Antibody replacements against a 2Fe-2S ferredoxin-type domain-containing protein

The starting design is an antibody Fv modelled against a 2Fe-2S ferredoxin-type domain-containing protein from Cytophagales.

Target: MFMETRNINFTLVIGQEEFMIQTSRNQYHSLMTLIADRFNLADFGLCSGMGSCGTCDVEMDGESALGCEITVNDSLANTRIVVDKQLISIY

Starting design: VH: EVQLVESGGGLVQPKGSLKLSCAASGFTDSYNFMNWVRQAPGKGLEWVARIIKVDISVVTYYADSVKDRFTISRDDSQSMLYLQMNNLKTEDTAMYYCVRDRKGYWGQGTSVTVSS VL: DIQMTQSPASLSASVGETVTITCRASGNANKQVAWFQQKQGKSPQLLVYNANKLADGVPSRFSGSGSGTQYSLKINSLQPEDFGSYYCQHAPISTSTFGGGTKLEIK

Predicted starting complex, target first:
Amino acid sequence: MFMETRNINFTLVIGQEEFMIQTSRNQYHSLMTLIADRFNLADFGLCSGMGSCGTCDVEMDGESALGCEITVNDSLANTRIVVDKQLISIY
Amino acid sequence: EVQLVESGGGLVQPKGSLKLSCAASGFTDSYNFMNWVRQAPGKGLEWVARIIKVDISVVTYYADSVKDRFTISRDDSQSMLYLQMNNLKTEDTAMYYCVRDRKGYWGQGTSVTVSS
Amino acid sequence: DIQMTQSPASLSASVGETVTITCRASGNANKQVAWFQQKQGKSPQLLVYNANKLADGVPSRFSGSGSGTQYSLKINSLQPEDFGSYYCQHAPISTSTFGGGTKLEIK
């Protein structure tokens, strides 16, 4: 049954596209690190750990939050995370 | 030893079909945004299609010039990228490159000629 | 889609000269602009991404600049290996477009 799964699934919205993220617990220190690993975003995560520069801002279930302060654990499961940044493609 | 090797190009008549393949090897990271880019003889570069796979989500994009005629797809179990080209036109004649985002990996290209 | 109008289409210059190639975007490209070099018979290679960031291994004589609708690639002190074709690209994640190219030839 799904209750025995070790993966965390949540929805990530970037630039009008939705992605279903599947990750293991403790694979990433923070949501910011996960996003930076999976995507190429302009100006995201540049001031890691400071929080005040706004480069890791996200919206979690409609509420503003800092991606560097969100732990990748079960509380993230089935949430909707919105990143108001633009995806870029580097060839 | 990262490599992208295209194959499947050739000579085809207008309104015909052709399927291009790209074998990817040597990649160790999880970031995998793949593209087809083409270059007509003596002309500039033209982006054709992109497929993005992030975990279980798959998103595709196409240039207007090929939309509804071309289909990009991938088979991760075989590390392959594909471009199915239908209803081909003479203006589709080009060298087709397989391109992986995030460090600019380009294949050597496979040639497609659409001619009567 | 944002169109990239690249100029000049061709350019002759001598070793040691400084040249600038420009791209004008039909709308705000928001610094999602890359520059590529293509030597004859070869696949393109990335020079600059995000408008002004130099790709790994690219000599510092290359630089990119711009914002909004105006973008430039500058090559200081041309070397023999710099001759070839150059392309700008609007590179969002959705649809992408290339400029028409600039052929840089030795004078």

Binder residues carry H: (heavy) or L: (light), target residues have no prefix, and numbering is sequential along each chain. CDR-H2 lies along the target strand from Phe19 to Gln22 and reaches helical Arg38 and Phe39. CDR-H3 and the light chain hold the target's tail, Gln86 to Tyr91. This design is the first lead. Every structure, gain, loss and tie here is computed rather than measured.

1. Problem: H:Ser30 in CDR-H1 has no steady target contact. Determine whether predicted binding rises after H:p.Ser30Asn. Solution: No, it stays flat, and the current lead stands. The longer amide hydrogen-bonds to Asp37, but lost contacts with Gln86 and Tyr91 may offset that.

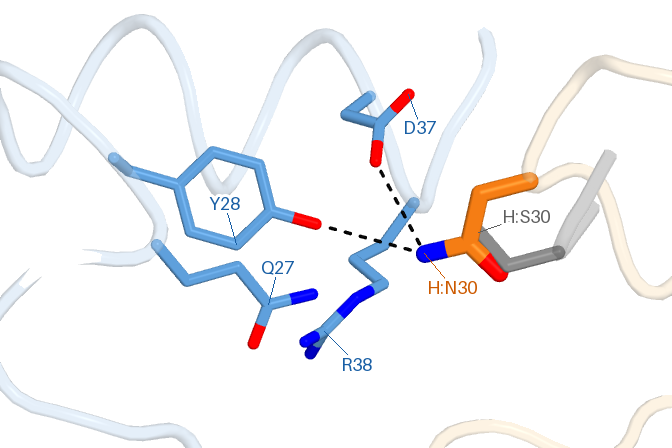
H:p.Ser30Asn near Asp37 and Arg38, with the old side chain gray, the new one orange and target residues blue. Here and below, any dashes link polar atoms that lie close in one sampled model; the description keeps to bonds found in a majority of the models.

2. Problem: Neighbouring H:Tyr31 also lacks a lasting contact. Does H:p.Tyr31Lys leave predicted binding unchanged? Solution: Yes, essentially, and tyrosine stays. Lysine bonds to the Ala36 backbone and lies against Asp37 and Arg38, while a hydrogen bond to Gln86 disappears. These helix contacts apparently add little.

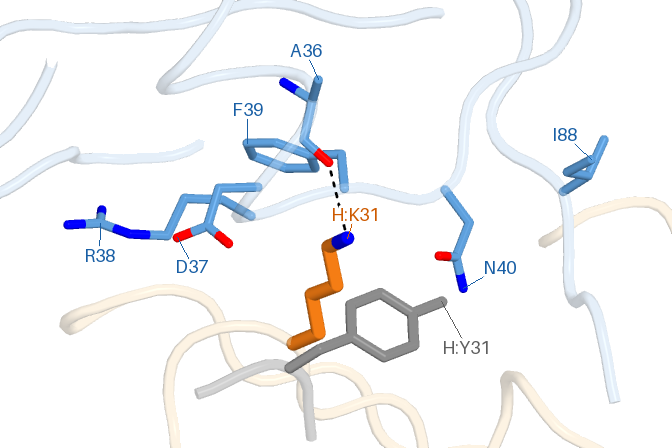
H:p.Tyr31Lys beside Ala36, Asp37 and Arg38.

3. Problem: H:Asp55 in CDR-H2 touches Ile21, bonds to the Gln22 backbone and forms a salt bridge with Arg38. Is predicted binding preserved in the H:p.Asp55Glu variant? Solution: Yes, essentially preserved, and aspartate stays. Glutamate loses the backbone bond but keeps the bridge, suggesting that charge matters more than length.

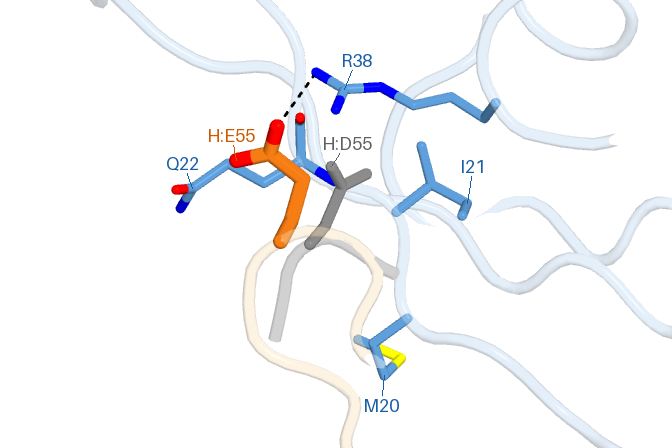
H:p.Asp55Glu with Ile21, Gln22 and Arg38.

4. Problem: L:Gln89 in CDR-L3 touches and hydrogen-bonds to Tyr91. Is the antibody a worse binder after L:p.Gln89Tyr than the current lead? Solution: No, it is predicted to bind about the same, and is set aside. The new ring rests on Ile90 instead, probably an even trade.

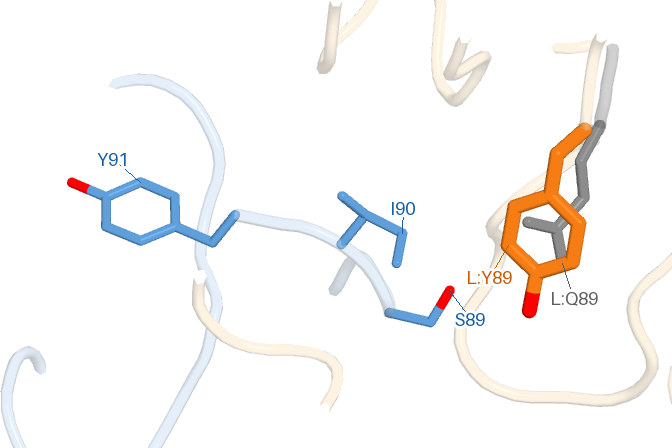
L:p.Gln89Tyr near Ser89, Ile90 and Tyr91.

5. Problem: L:Pro92 in CDR-L3 grazes Leu87 and Ser89. Determine whether predicted binding rises after L:p.Pro92Thr. Solution: Yes, it rises, and this variant becomes the current lead. Threonine only brushes Ile90, but the antibody shifts: H:Phe33 meets Phe39 and Ile90, and H:Val54 meets Arg38, while some hydrogen bonds to the tail disappear. Removing proline's rigidity may permit better hydrophobic packing.

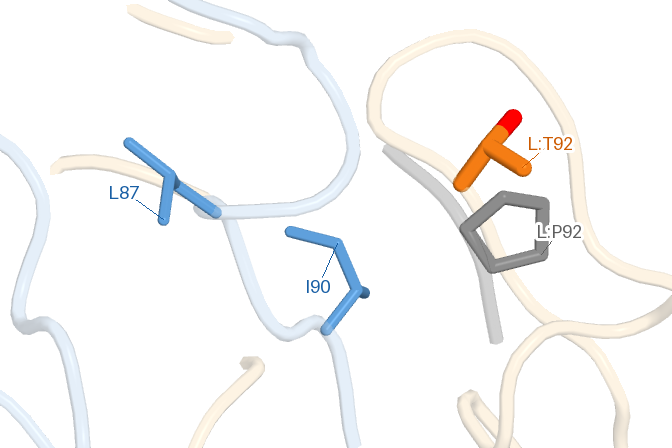
L:p.Pro92Thr with Leu87 and Ile90.

6. Problem: H:Ser57 in CDR-H2 touches Phe19 and bonds to the Met20 backbone. Does H:p.Ser57Thr leave predicted binding unchanged? Solution: Yes, about unchanged, so the current lead stands. Threonine makes the same contacts, presumably because it retains the hydroxyl.

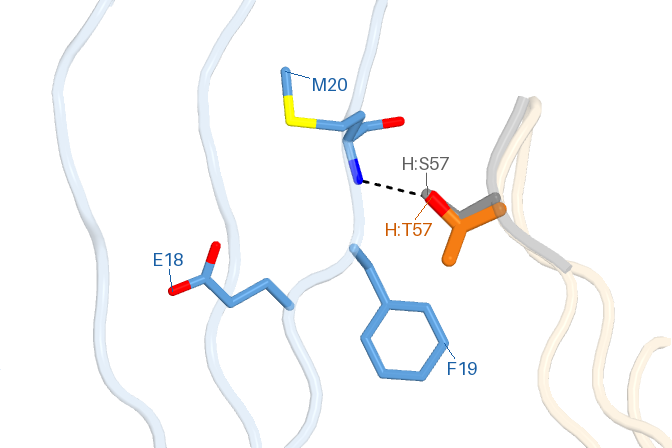
H:p.Ser57Thr alongside Glu18, Phe19 and Met20.

7. Problem: H:Val54 in CDR-H2 sits against Phe19, Arg38 and Phe39, H:Ser57 against Phe19 and Met20, and L:Ile93 in CDR-L3 against Ile14 and Phe19. Is predicted binding preserved in the H:p.Val54Ile + H:p.Ser57Thr + L:p.Ile93Leu variant? Solution: Preserved and improved, and all three carry forward. Both heavy-chain positions keep their partners, while L:Leu93 retains only Ile14. The larger H:Ile54 may fill the aromatic patch better, although only H:Thr57 has been tried alone, with no clear effect.

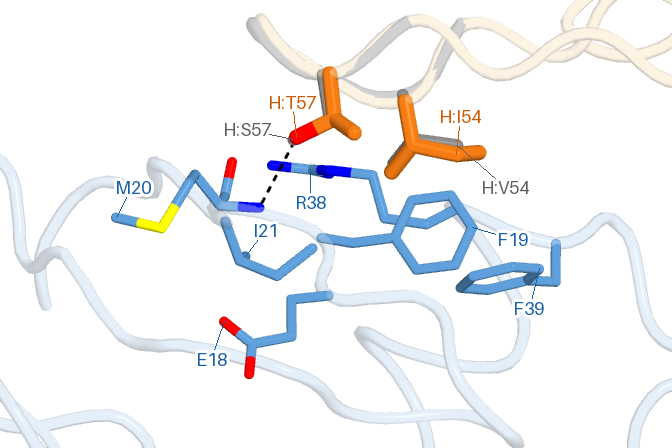
H:p.Val54Ile + H:p.Ser57Thr near Phe19, Met20, Arg38 and Phe39.

8. Problem: H:Ile56 in CDR-H2 rests on Met20. Is the antibody a worse binder after H:p.Ile56Leu than the current lead? Solution: No, it is predicted to bind better, and leucine is kept. It touches Met20 and Gln22 and adds a backbone-to-backbone hydrogen bond with Met20, though contacts with Glu17 and Asn40 are lost elsewhere. Moving the side-chain branch outward may let the loop settle against the strand.

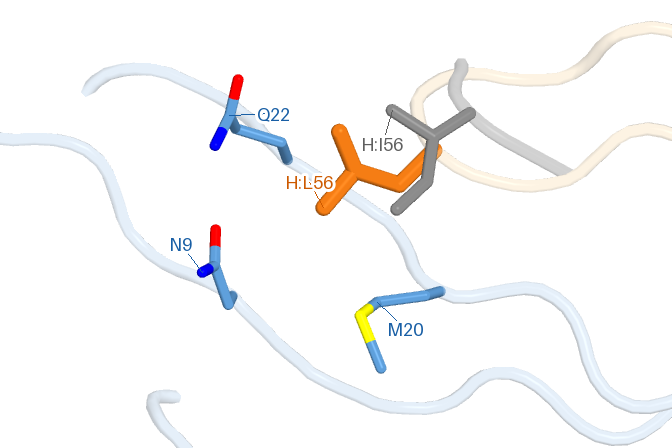
H:p.Ile56Leu with Asn9, Met20 and Gln22.

9. Problem: H:Ile54 contacts Phe19, Arg38 and Phe39, H:Thr57 contacts Phe19 and Met20, and L:Ala34 in CDR-L1 meets Tyr91. Determine whether predicted binding rises after H:p.Ile54Leu + H:p.Thr57Ser + L:p.Ala34Gly. Solution: No, it falls, and the variant is dropped. The heavy-chain replacements keep their partners, but glycine hardly reaches Tyr91. The missing methyl or leucine's different shape could be responsible.

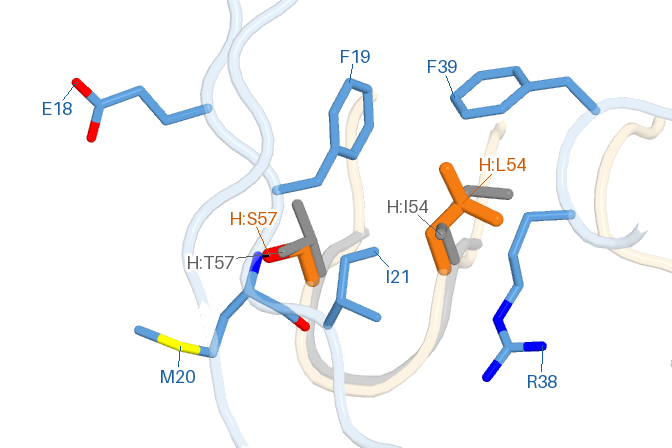
H:p.Ile54Leu + H:p.Thr57Ser beside Phe19, Met20, Arg38 and Phe39.

10. Problem: H:Asp55 engages Ile21, Gln22 and Arg38, H:Leu56 holds Met20 and Gln22, and H:Asp101 in CDR-H3 touches Ile90. Does H:p.Asp55Lys + H:p.Leu56Asp + H:p.Asp101Met leave predicted binding unchanged? Solution: No, it goes down sharply, and the current lead stands. No reliable pose emerges, so the new contacts are unknown. Lysine may repel Arg38, and aspartate may suit Met20 poorly.

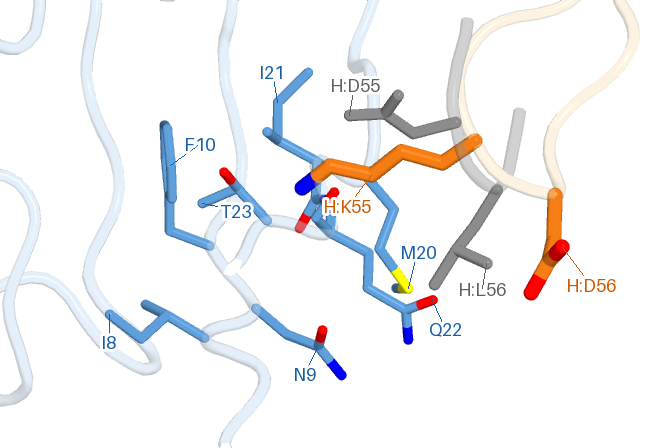
H:p.Asp55Lys + H:p.Leu56Asp, laid onto the earlier design's pose, near Met20, Ile21 and Gln22.

11. Problem: H:Thr57 meets Phe19 and Met20, H:Arg102 in CDR-H3 bonds to the Asp37 backbone, and L:Ala91 in CDR-L3 touches Ile90 and Tyr91. Is predicted binding preserved in the H:p.Thr57Tyr + H:p.Arg102Phe + L:p.Ala91Arg variant? Solution: No, it is greatly reduced, and nothing is kept. The antibody cannot be placed with confidence. Crowding where threonine and alanine sat is plausible, but no single cause is isolated.

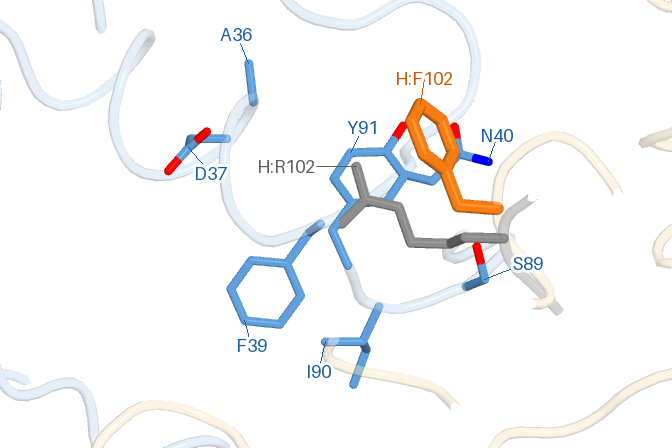
H:p.Arg102Phe with Asp37, Asn40 and Tyr91.

12. Problem: H:Ile54 touches Phe19, Arg38 and Phe39, H:Asp55 pairs with Arg38, and L:His90 in CDR-L3 has no steady partner. Is the antibody a worse binder after H:p.Ile54Val + H:p.Asp55Met + L:p.His90Thr than the current lead? Solution: Yes, it is predicted to bind worse, and is discarded. Valine loses Arg38, methionine touches Ile21 and Arg38 without a salt bridge, and threonine grazes Tyr91. H:Leu56 also releases Met20, suggesting that a loosened CDR-H2 outweighs gains elsewhere.

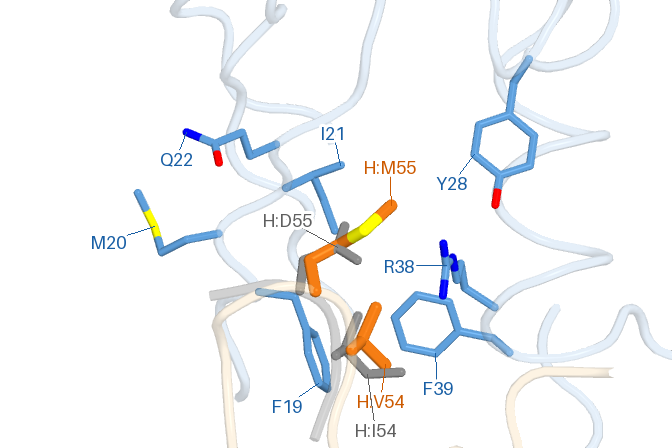
H:p.Ile54Val + H:p.Asp55Met near Phe19, Ile21, Arg38 and Phe39.

13. Problem: H:Ser30 still lacks a steady contact in the current lead. Determine whether predicted binding now rises after H:p.Ser30Asn. Solution: No, it stays flat, and serine remains. Asparagine bonds to Asn40 and the Asp37 backbone, perhaps only repaying the cost of displacing water.

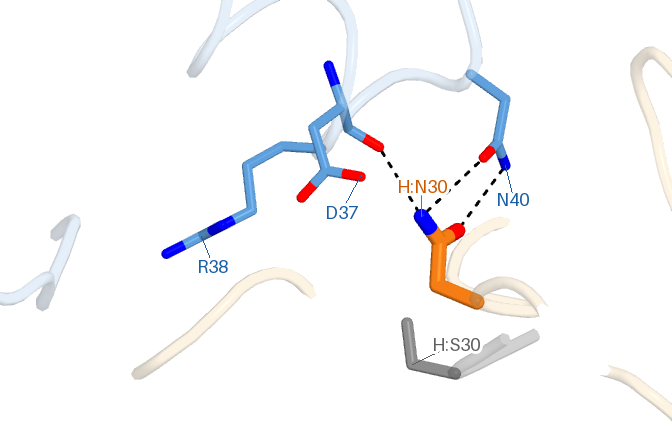
H:p.Ser30Asn beside Asp37, Arg38 and Asn40.

14. Problem: H:Asn32 in CDR-H1 bonds to the Arg38 backbone, H:Arg50 in CDR-H2 brushes Ile90, and L:Ala34 meets Tyr91. Does H:p.Asn32Asp + H:p.Arg50Leu + L:p.Ala34Arg leave predicted binding unchanged? Solution: No, it goes down, and the variant is dropped. Aspartate loses the backbone bond, leucine finds no lasting contact, and arginine bonds to the Tyr91 backbone. H:Phe33 and L:Ala91 both lose Ile90, so disturbed packing around the tail may contribute.

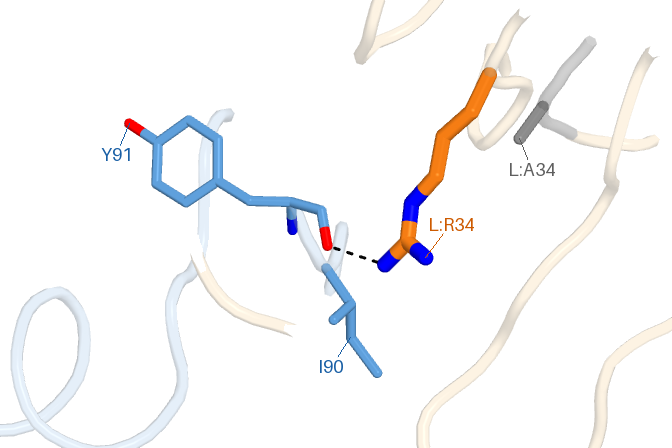
L:p.Ala34Arg with Ile90 and Tyr91.

15. Problem: H:Ser30 has no steady partner, H:Asp101 touches Ile90, and L:Gln89 hydrogen-bonds to Tyr91. Is predicted binding preserved in the H:p.Ser30Asn + H:p.Asp101Leu + L:p.Gln89Gly variant? Solution: Preserved and improved, and all three are kept. Asparagine again bonds to Asp37 and Asn40, leucine lies against Tyr91, and glycine only skims it. H:Arg102 gains bonds to the Asn40 and Tyr91 backbones. Since H:Asn30 alone is neutral, the gain probably involves a roomier, more hydrophobic site for Tyr91, though leucine and glycine are not tested separately.

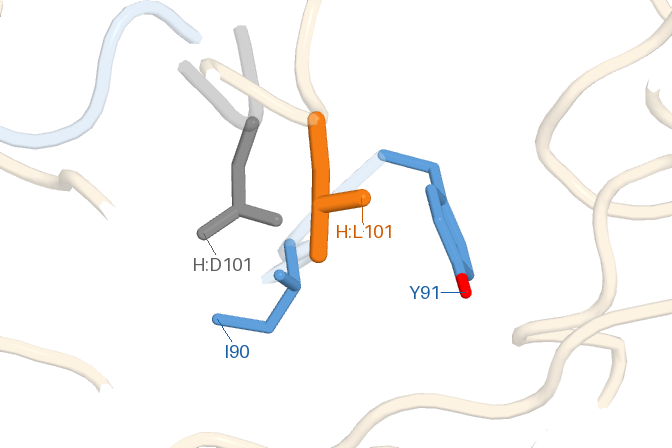
H:p.Asp101Leu beside Ile90 and Tyr91.

Variant 15 is the best overall, combining the replacements from variants 5, 7, 8 and 15. It has a confidently modelled interface and is predicted to bind far better than the start.

Final design: VH: EVQLVESGGGLVQPKGSLKLSCAASGFTDNYNFMNWVRQAPGKGLEWVARIIKIDLTVVTYYADSVKDRFTISRDDSQSMLYLQMNNLKTEDTAMYYCVRLRKGYWGQGTSVTVSS VL: DIQMTQSPASLSASVGETVTITCRASGNANKQVAWFQQKQGKSPQLLVYNANKLADGVPSRFSGSGSGTQYSLKINSLQPEDFGSYYCGHATLSTSTFGGGTKLEIK

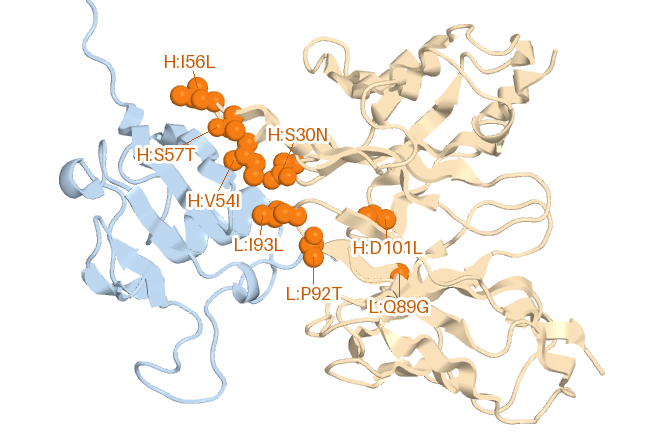
The whole final complex, with the target pale blue, the binder pale orange and side chains that differ from the start as orange spheres.

Along the target's strand and helix, the predictions favor hydrophobic H:Ile54 against Phe19 and Phe39, an acid at H:55 facing Arg38, leucine at H:56 pairing with Met20, and a small hydroxyl residue at H:57. Around Ile90 and Tyr91, they favor nonpolar packing from H:Phe33 and H:Leu101, alanines at L:34 and L:91, glycine at L:89 in combination with that leucine, and threonine over proline at L:92.

Extra hydrogen bonds from H:30 or H:31 bring little predicted benefit alone. The predictions argue against losing the acid at H:55, placing a charge at H:56, putting bulky residues at H:57 or L:91, and changing L:Ala34 to glycine or arginine, although each warning comes from variants with several replacements.